The target was type III pantothenate kinase from Azobacteroides pseudotrichonymphae genomovar. CFP2.

Target sequence: MYIVIDQGNTILKIGLFEGKAVIKTFQTKEVKQEWFYSILKTYQPQAGILCSTREVSESLLSLLRESLSYFYEFKNNLPLPLSIDYQTPRTLGTDRLAAAVGAWYQKLNNNLLIIDIGTAITIDFVNRKGIYKGGNISLGPAMRLNALHYFTNSLPLISENGNIPIRGYDTETAIRSGVMEGIVHELGSYIEEYEKKENALTFLTGGNTIYFEKRLKGTLFVDKHLVLKGLNEILIYQKKFFKSK

Starting minibinder sequence: RRRRSYTILLEFKSGRKIFYSNDDDDDDNVEREGRALAAAFDDDDDPAVVIEVVDDDGVLRLRERR

Here is the predicted structure of the unmutated complex.
């Protein structure tokens, strides 16, 4: 049994895997030592991997290193099952790579567009030869809404929830539809171009997907555990090169 | 009884398809989840018209036309 950990900007997610199968998932906004310890005690995973968009507490790292016979803090410094064609590989987000690996193992030998609608939106491409070719980073819905409020004198902070007309009819709907429909046009254009020019399969992950699934046209592969599955595949791949302790 | 994963396929009136990976449900719950996903599109001008659920052995668990 393996434990995989995705520490995002807001939410930490845990996946417990037996081989390629997801056994259990957990998530929390606030990591408490006793909560994490209880999961490790209950499931007794033999190995683990962690990726993080922020600094990882030393207490968590110590707990993982003491509890697991093999632990890899994923920093893109060991072999991966994808080749990387990116000029700055050392600053490439490890969650982006994990999602790309997850999609690759679900649809081997395909051109893949990977879209993660999170705090930031990421749009990444893997070609059918297993080469990560790079991608774009854009603002997620909440970040766009916050920016309109923060950087203006009079625009209010609007929730993602509510009416999203094609054309705003008051200040609230002007802001919400501008943000949400803007994302639809952005992502729709990426999907259309990559389908047309690369015959790419599109994976969609992240939060609040129903609105975008309704609005985005084309075939979609939706997997809320895409990053966790990618981390598990990376751990399996890494273990081939290193013995358990 | 081993842990299973499923694919829930929705086919829409337009002919487009969405494939959902499901790793969290059992046989009974996954069929209910498939119907709930399809129902989320009932008020859309491109509603879901077919639901399929296939397990990780390729066994068809559900096929419904709506």
């Amino acid at each position: 049994m393996y434990i995989v950990i995705d520490q995002g900007n807001t939410i930490l997610k845990i996946g417990l895997f037996e081989g390629k199968a997801v056994i259990k998932t957990f998530q929390t906004k606030e990591v408490k030592q006793e909560w994490f310890y209880s999961i490790l005690k209950t499931y007794q995973p033999q190995a683990g991997i962690l990726c993080s968009t922020r600094e990882v507490s030393e207490s968590l790292l110590s707990l993982l290193r003491e509890s697991l016979s093999y632990f890899y803090e994923f920093k893109n410094n060991l072999p991966l099952p994808l080749s990387i064609d990116y000029q700055t590989p050392r600053t490439l987000g490890t969650d982006r790579l994990a999602a790309a690996v997850g999609a690759w193992y679900q649809k081997l030998n395909n051109n893949l567009l990977i879209i993660d609608i999170g705090t930031a939106i990421t749009i990444d491409f893997v070609n059918r030869k297993g080469i990560y070719k790079g991608g774009n980073i854009s603002l997620g819905p909440a970040m766009r809404l916050n920016a309109l409020h923060y950087f203006t004198n009079s625009l209010p902070l609007i929730s993602e929830n509510g009416n999203i007309p094609i054309r705003g009819y008051d200040t609230e709907t002007a802001i919400r539809s501008g943000v949400m429909e803007g994302i639809v046009h952005e992502l729709g254009s990426y999907i259309e171009e990559y389908e047309k020019k690369e015959n790419a399969l599109t994976f969609l992950t992240g939060g609040n997907t129903i609105y975008f699934e309704k609005r985005l046209k084309g075939t979609l592969f939706v997997d809320k555990h895409l990053v966790l599955k990618g981390l598990n595949e990376i751990l399996i791949y890494q273990k081939k090169f290193f013995k358990s302790k | 009884r081993r842990r299973r994963s499923y694919t829930i396929l929705l086919e829409f009136k337009s002919g487009r398809k969405i494939f959902y990976s499901n790793d969290d449900d059992d046989d009974d719950n996954v069929e209910r989840e498939g119907r709930a996903l399809a129902a989320a599109f009932d008020d859309d001008d491109d509603p879901a018209v077919v639901i399929e659920v296939v397990d990780d052995d390729g066994v068809l668990r559900l096929r419904e036309r709506r």

All structures were predicted, and the binding outcomes were computed from them rather than measured.

Candidate 1 placed D23H on the binder, and predicted binding went down against the starting design, which served as the reference until something bettered it. On the binder's second strand, D23 had formed a salt bridge with target K229, though it also lay near the like charge of target D223. Histidine removed that repulsion and still touched target V22, but offered K229 only a hydrogen bond and packing. The charge pair seemed worth more than the relief, and D23 stayed.

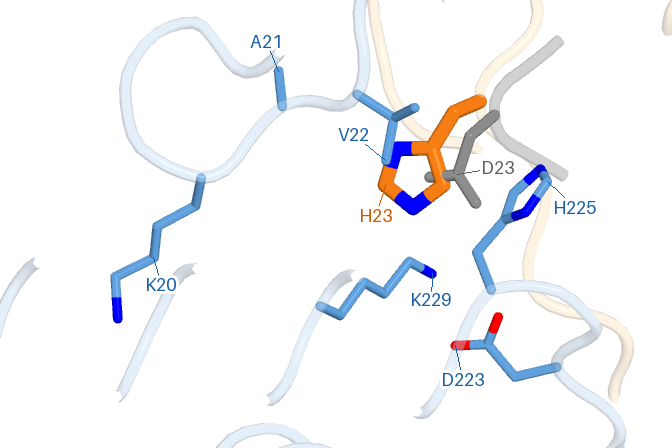
D23H beside target V22, D223, H225 and K229, with the old side chain in gray, the new one in orange and target residues in blue. Dashes in these pictures mark polar contacts in a single prediction; only those that persist from model to model count as bonds in the text.

Candidate 2 combined Y20L, S21I and F41E, which, according to the model, likely diminished binding greatly. On the binder's second strand, leucine kept Y20's contact with target V22 but lost its hydrogen bond and packing with target E213, while isoleucine lost S21's hydrogen bond to target D223. Binder F41, in the helix, had rested against target I210, E213 and K214, whereas glutamate found no steady partner. Losing the aromatic rings was a plausible cause, though no mutation was isolated. None was kept.

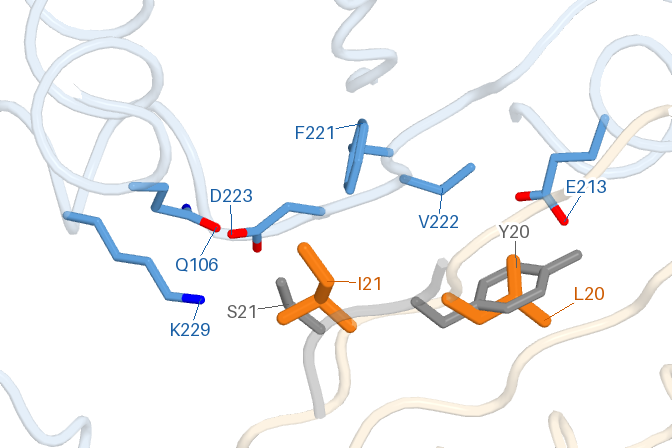
S21I and Y20L, with target Q106, E213, V222 and D223.

Candidate 3, the S21P variant, was expected to bind more weakly than the reference. The backbone of binder S21 had hydrogen-bonded to that of target V222, helping to pair a binder strand with a target strand. Proline still touched target D223 but lost the hydrogen bonds to both V222 and D223. It has no backbone NH to donate and fits poorly in strands, which probably explained the decline. Serine was retained.

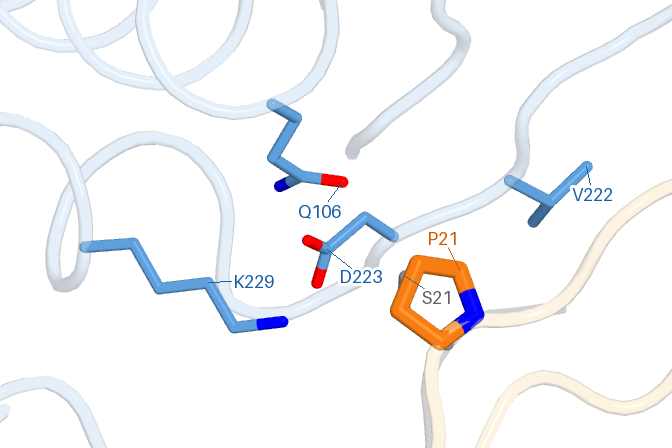
S21P, with target Q106, V222, D223 and K229.

Candidate 4 carried S21N and, relative to the reference, was predicted to bind far worse. Asparagine preserved serine's contacts with target V222 and D223 and added a hydrogen bond to target Q106. Elsewhere, binder R3 and I18 stopped packing against target I23 and L220, respectively, while binder R4 reached target A21 and I23. These shifts did not explain so large a drop, and the mutation was discarded.

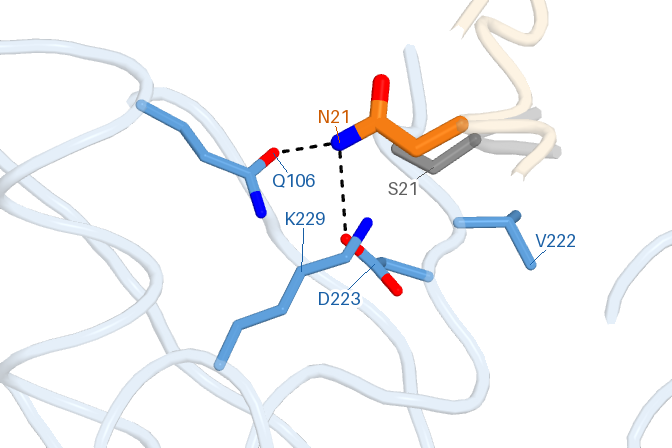
S21N, with target Q106, V222, D223 and K229.

Candidate 5 introduced D44H, and computed binding rose slightly over the reference. Binder D44, in a loop, had only grazed target K214. Histidine lay against that lysine and hydrogen-bonded to its backbone, while binder R16 gained contacts with target K217 and G218. A lysine offers a long hydrocarbon stem as well as a charge, and the ring may have used that surface better. This candidate became the reference.

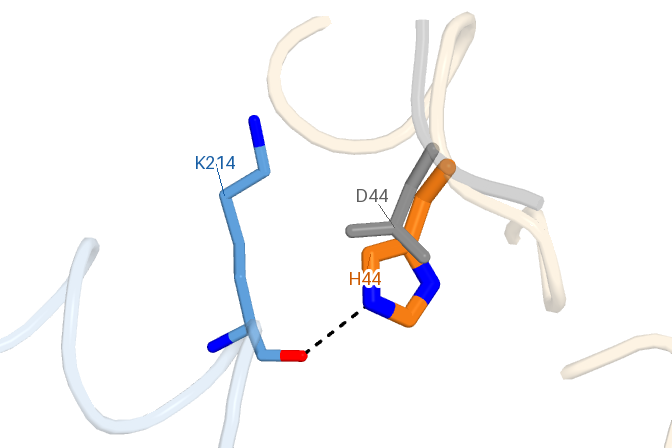
D44H beside target K214.

Candidate 6 brought together R3Y, H44T and V50L, which the model suggested would enhance binding slightly. In the binder's loops, tyrosine leaned on target I23 as arginine had, and threonine stayed against target K214 without histidine's hydrogen bond. Binder position 50, on the third strand, had no lasting target contact before or after. Binder R16 also settled against target G218, but the gain could not be assigned to any one change. All three mutations passed into the new reference.

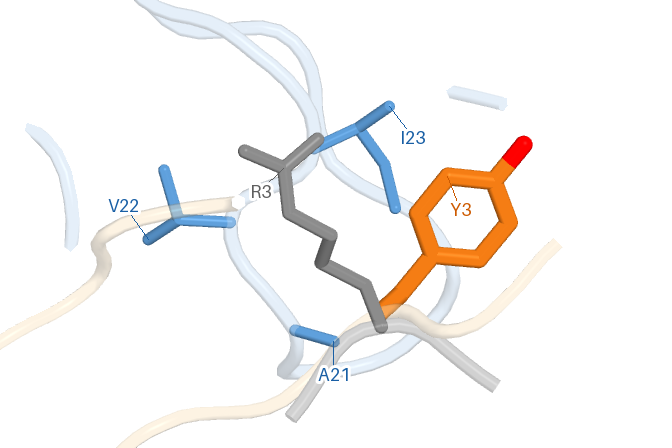
R3Y, with target A21, V22 and I23.

Candidate 7, with L9V, S21P and E33D, was expected to hold the target more weakly than the reference. Binder positions 9, on the first strand, and 33, in the helix, made no steady contact with the target in either form. Proline again broke the backbone pairing with target V222 and the hydrogen bond to target D223. Its earlier result alone made it the likeliest cause, and the set was dropped.

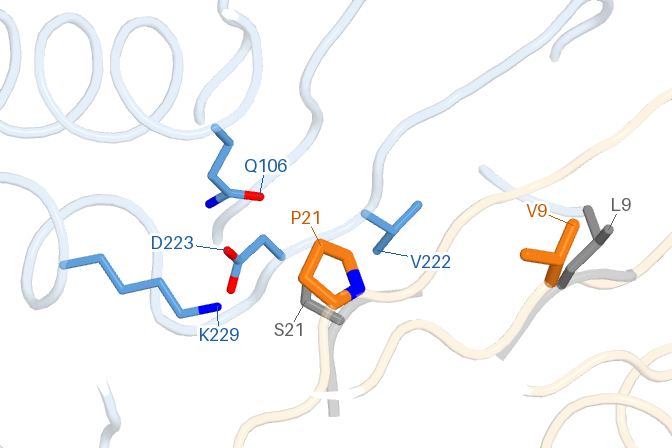
S21P and L9V, with target Q106, V222, D223 and K229.

Candidate 8 carried R4M and was predicted to bind about the same as the reference. Neither arginine nor methionine at this site on the binder's first strand engaged the target consistently, which probably explained why removing the charge mattered little. Small shifts elsewhere, such as binder Y3 reaching target E18, brought no net benefit, so R4 remained.

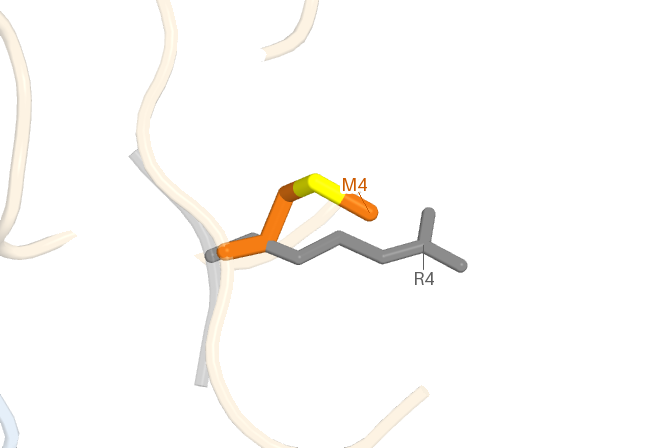
R4M, with no target residue close enough to be drawn.

Candidate 9 made Y3R, S21I and A48V, and modelled binding stayed roughly flat against the reference. Binder R3 added a hydrogen bond to the backbone of target I23, while binder loop position 48 stayed out of contact. Isoleucine lost serine's hydrogen bond to target D223 but, unlike proline, kept the backbone pairing with target V222. That suggested the side-chain bond was dispensable, although opposing effects could have cancelled. The reference was unchanged.

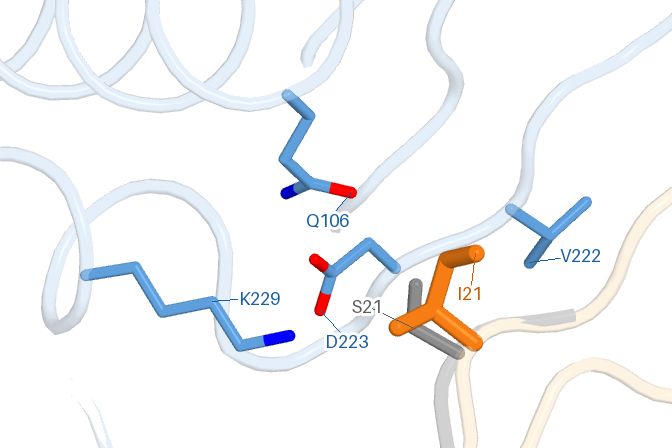
S21I, with target Q106, V222, D223 and K229.

Candidate 10 paired E31I with P47K, and by the model's account this likely enhanced binding. Neither binder site, 31 in the helix or 47 in a loop, held a steady target contact before or after. At the interface, binder D23 gained a hydrogen bond to the backbone of target V22 and no longer sat close to the like charge of target D223. An indirect effect on the binder's shape or placement was possible, but neither mutation could be credited alone. Both entered the new reference.

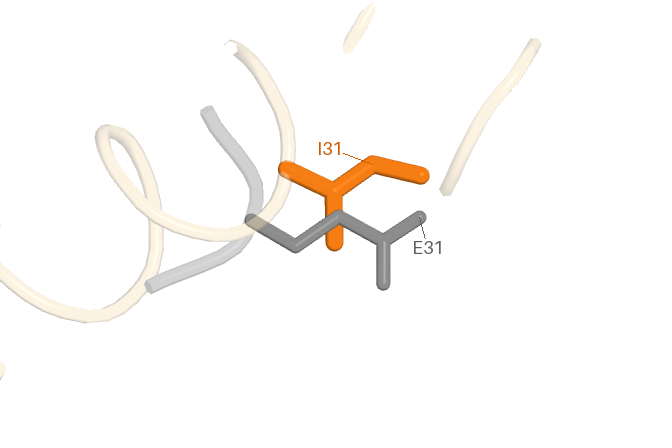
E31I, with no target residue near enough to be shown.

Candidate 11, bearing Y3H and F19H, was expected to bind about as tightly as the reference. Binder H3 still touched target I23 but lacked the hydrogen bond that tyrosine now made to its backbone. On the binder's second strand, H19 lost phenylalanine's contact with target T219, yet stayed against target F221 and kept the backbone pairing with target L220 and V222. A smaller, more polar ring thus appeared tolerable there. Neither mutation was adopted.

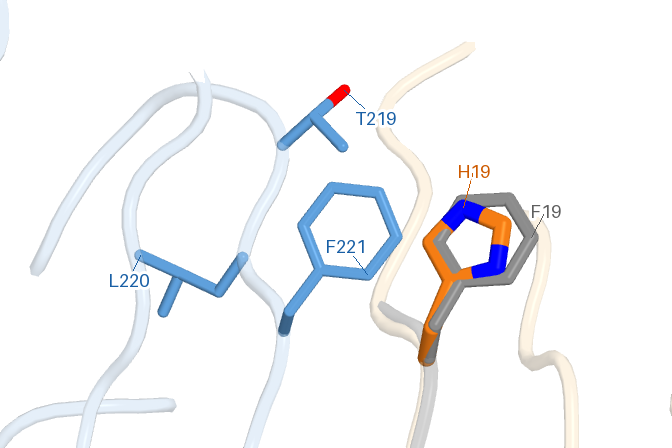
F19H, with target T219, L220 and F221.

Candidate 12 carried D23Y and, relative to the reference, probably bound worse, going by the prediction. Tyrosine spread across target V22, T25 and H225 and hydrogen-bonded to T25, but gave up the salt bridge with target K229 and the bond to the V22 backbone. Binder S21 also lost a hydrogen bond to target Q106. As with histidine, a ring seemed a poor substitute for a small acid facing a lysine, and D23 was kept.

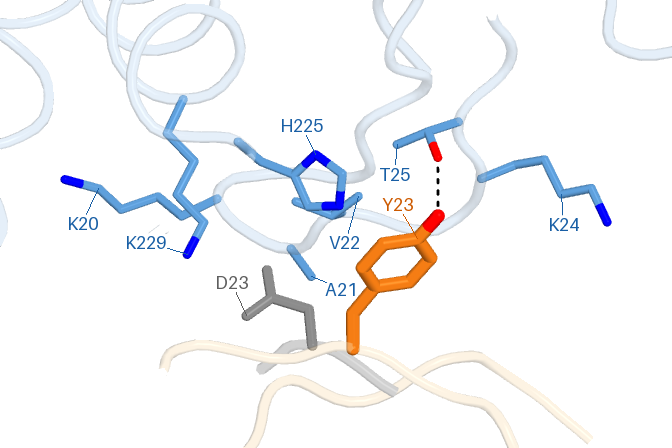
D23Y, with target V22, T25, H225 and K229.

Candidate 13 put K17N on the binder's second strand, and predicted binding fell below the reference. Both residues paired with target L220 through the backbone, so the local contact did not explain the fall. Farther along, binder S21 lost its hydrogen bond to target Q106, and binder D23 lost its bond to target V22 and approached target D223. Asparagine generally suits strands less well than lysine and may have disturbed this one. It was not retained.

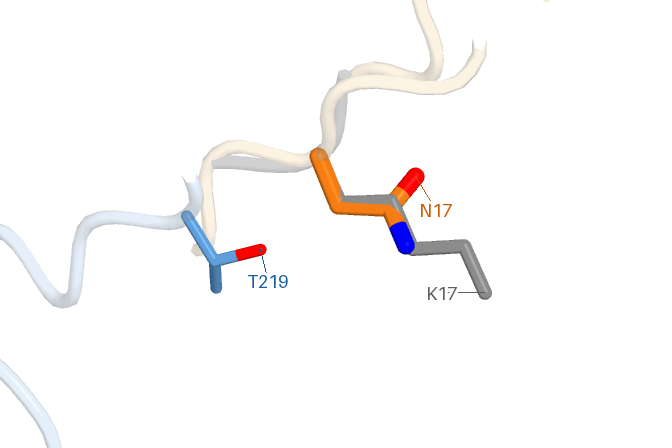
K17N beside target T219.

Candidate 14 combined F19Y, F41Y and V53F, which the model indicated would diminish binding slightly. Binder Y19 reproduced phenylalanine's contacts, and binder position 53, on the third strand, remained out of steady contact. Binder Y41 kept target I210 and K214 but lost E213, and binder T44 slipped off K214. The added hydroxyl at position 41 may have fitted this patch less well, though the three effects could not be separated. The reference stood.

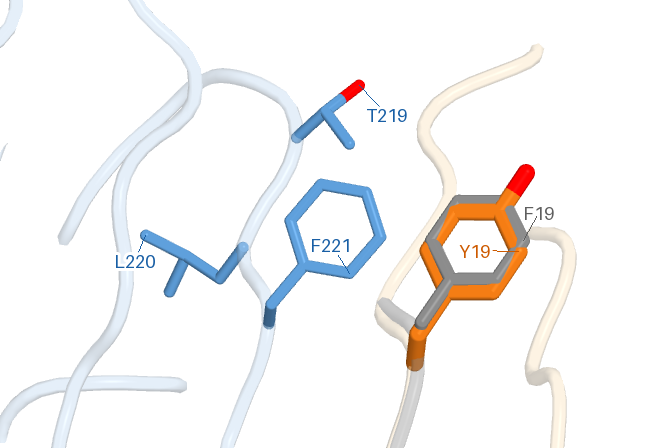
F19Y, with target T219, L220 and F221.

Candidate 15, with R4A and F41W, was expected to bind more weakly than the reference. Binder A4 nestled against target A21 and V22, where arginine had only brushed A21, but neighbouring binder Y3 stopped packing against target I23. Tryptophan kept target E213 and K214 while losing phenylalanine's hydrophobic contact with target I210. The larger ring may have been a poorer fit, although either mutation could have contributed. Both were left behind.

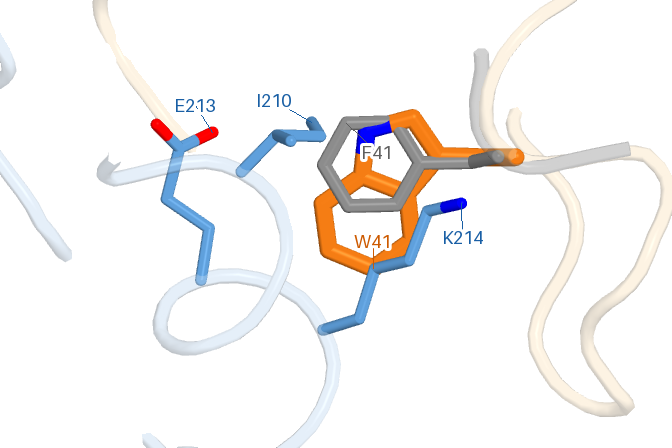
F41W, with target I210, E213 and K214.

Candidate 16 carried D43E and was computed to bind about the same as the reference. In this binder loop, aspartate and glutamate each formed a salt bridge with target K214. The flexible lysine presumably accommodated the longer acid, and the accompanying loss of packing between binder D23 and target V22 had no evident cost. D43 stayed.

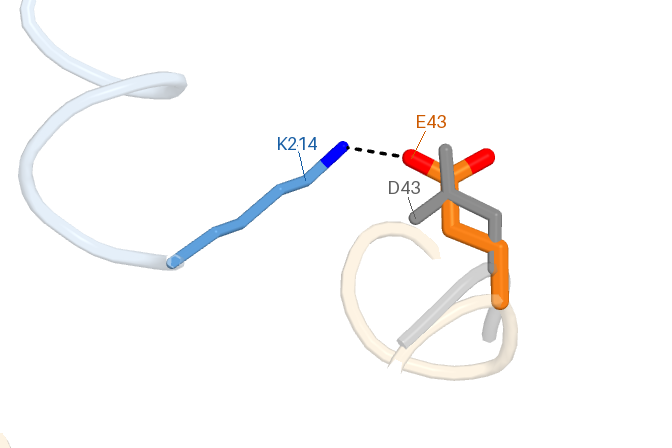
D43E beside target K214.

Candidate 17 introduced K17Q, and predicted binding was essentially level with the reference. Glutamine kept the backbone pairing with target L220, and no other contacts changed. Since it also removed the positive charge, charge loss was an unlikely explanation for the K17N result. A preference for longer, strand-compatible side chains fitted both outcomes better. K17 was retained.

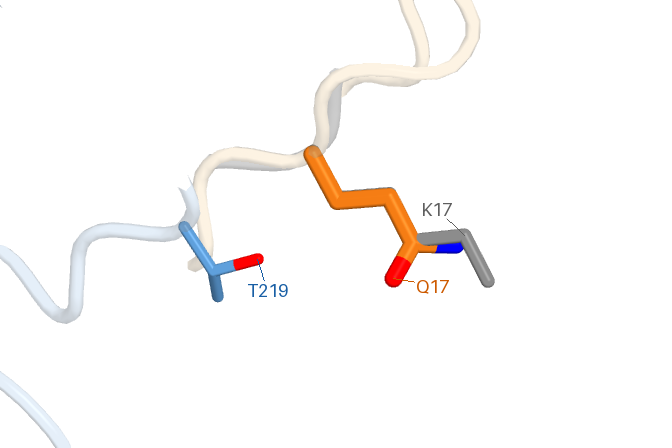
K17Q beside target T219.

The best design overall was candidate 10, which was predicted to bind far better than the start. It carried R3Y, E31I, D44T (by way of histidine), P47K and V50L.

Final sequence: RRYRSYTILLEFKSGRKIFYSNDDDDDDNVIREGRALAAAFDDTDDKAVLIEVVDDDGVLRLRERR

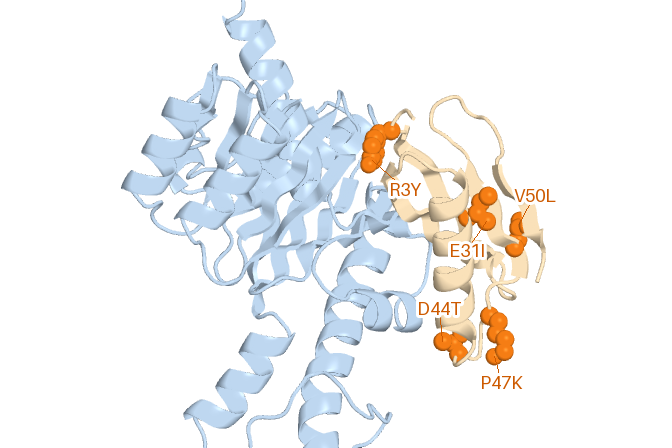
The whole final complex, with the target in pale blue, the binder in pale orange and side chains that differ from the start as orange spheres.

Against this target, the predictions favored a binder whose second strand paired, through the backbones of positions 17, 19 and 21, with target L220 and V222. Lysine or glutamine suited binder position 17, and serine suited 21. Position 19 held a ring against target F221, with histidine apparently able to replace phenylalanine. Binder I18 lay against target L220, binder Y20 hydrogen-bonded to target E213, and binder position 23 did best as an aspartate facing target K229.

Beside that strand, the predictions favored phenylalanine at binder position 41, spanning target I210, E213 and K214. That lysine also met an acid of either length at binder position 43 and histidine or threonine at 44. Binder R16 held the target backbone at E213, L216 and G218, while binder position 3 rested on target I23 and seemed to accept several side chains.

The changes to avoid, on these predictions, were proline or asparagine at binder position 21, asparagine at 17 and rings in place of D23. Replacing Y20 or F41 also looked unfavorable, though those mutations were only seen alongside others. Positions outside the interface still deserved attention, since the clearest predicted gain came from a pair of mutations with no steady target contact.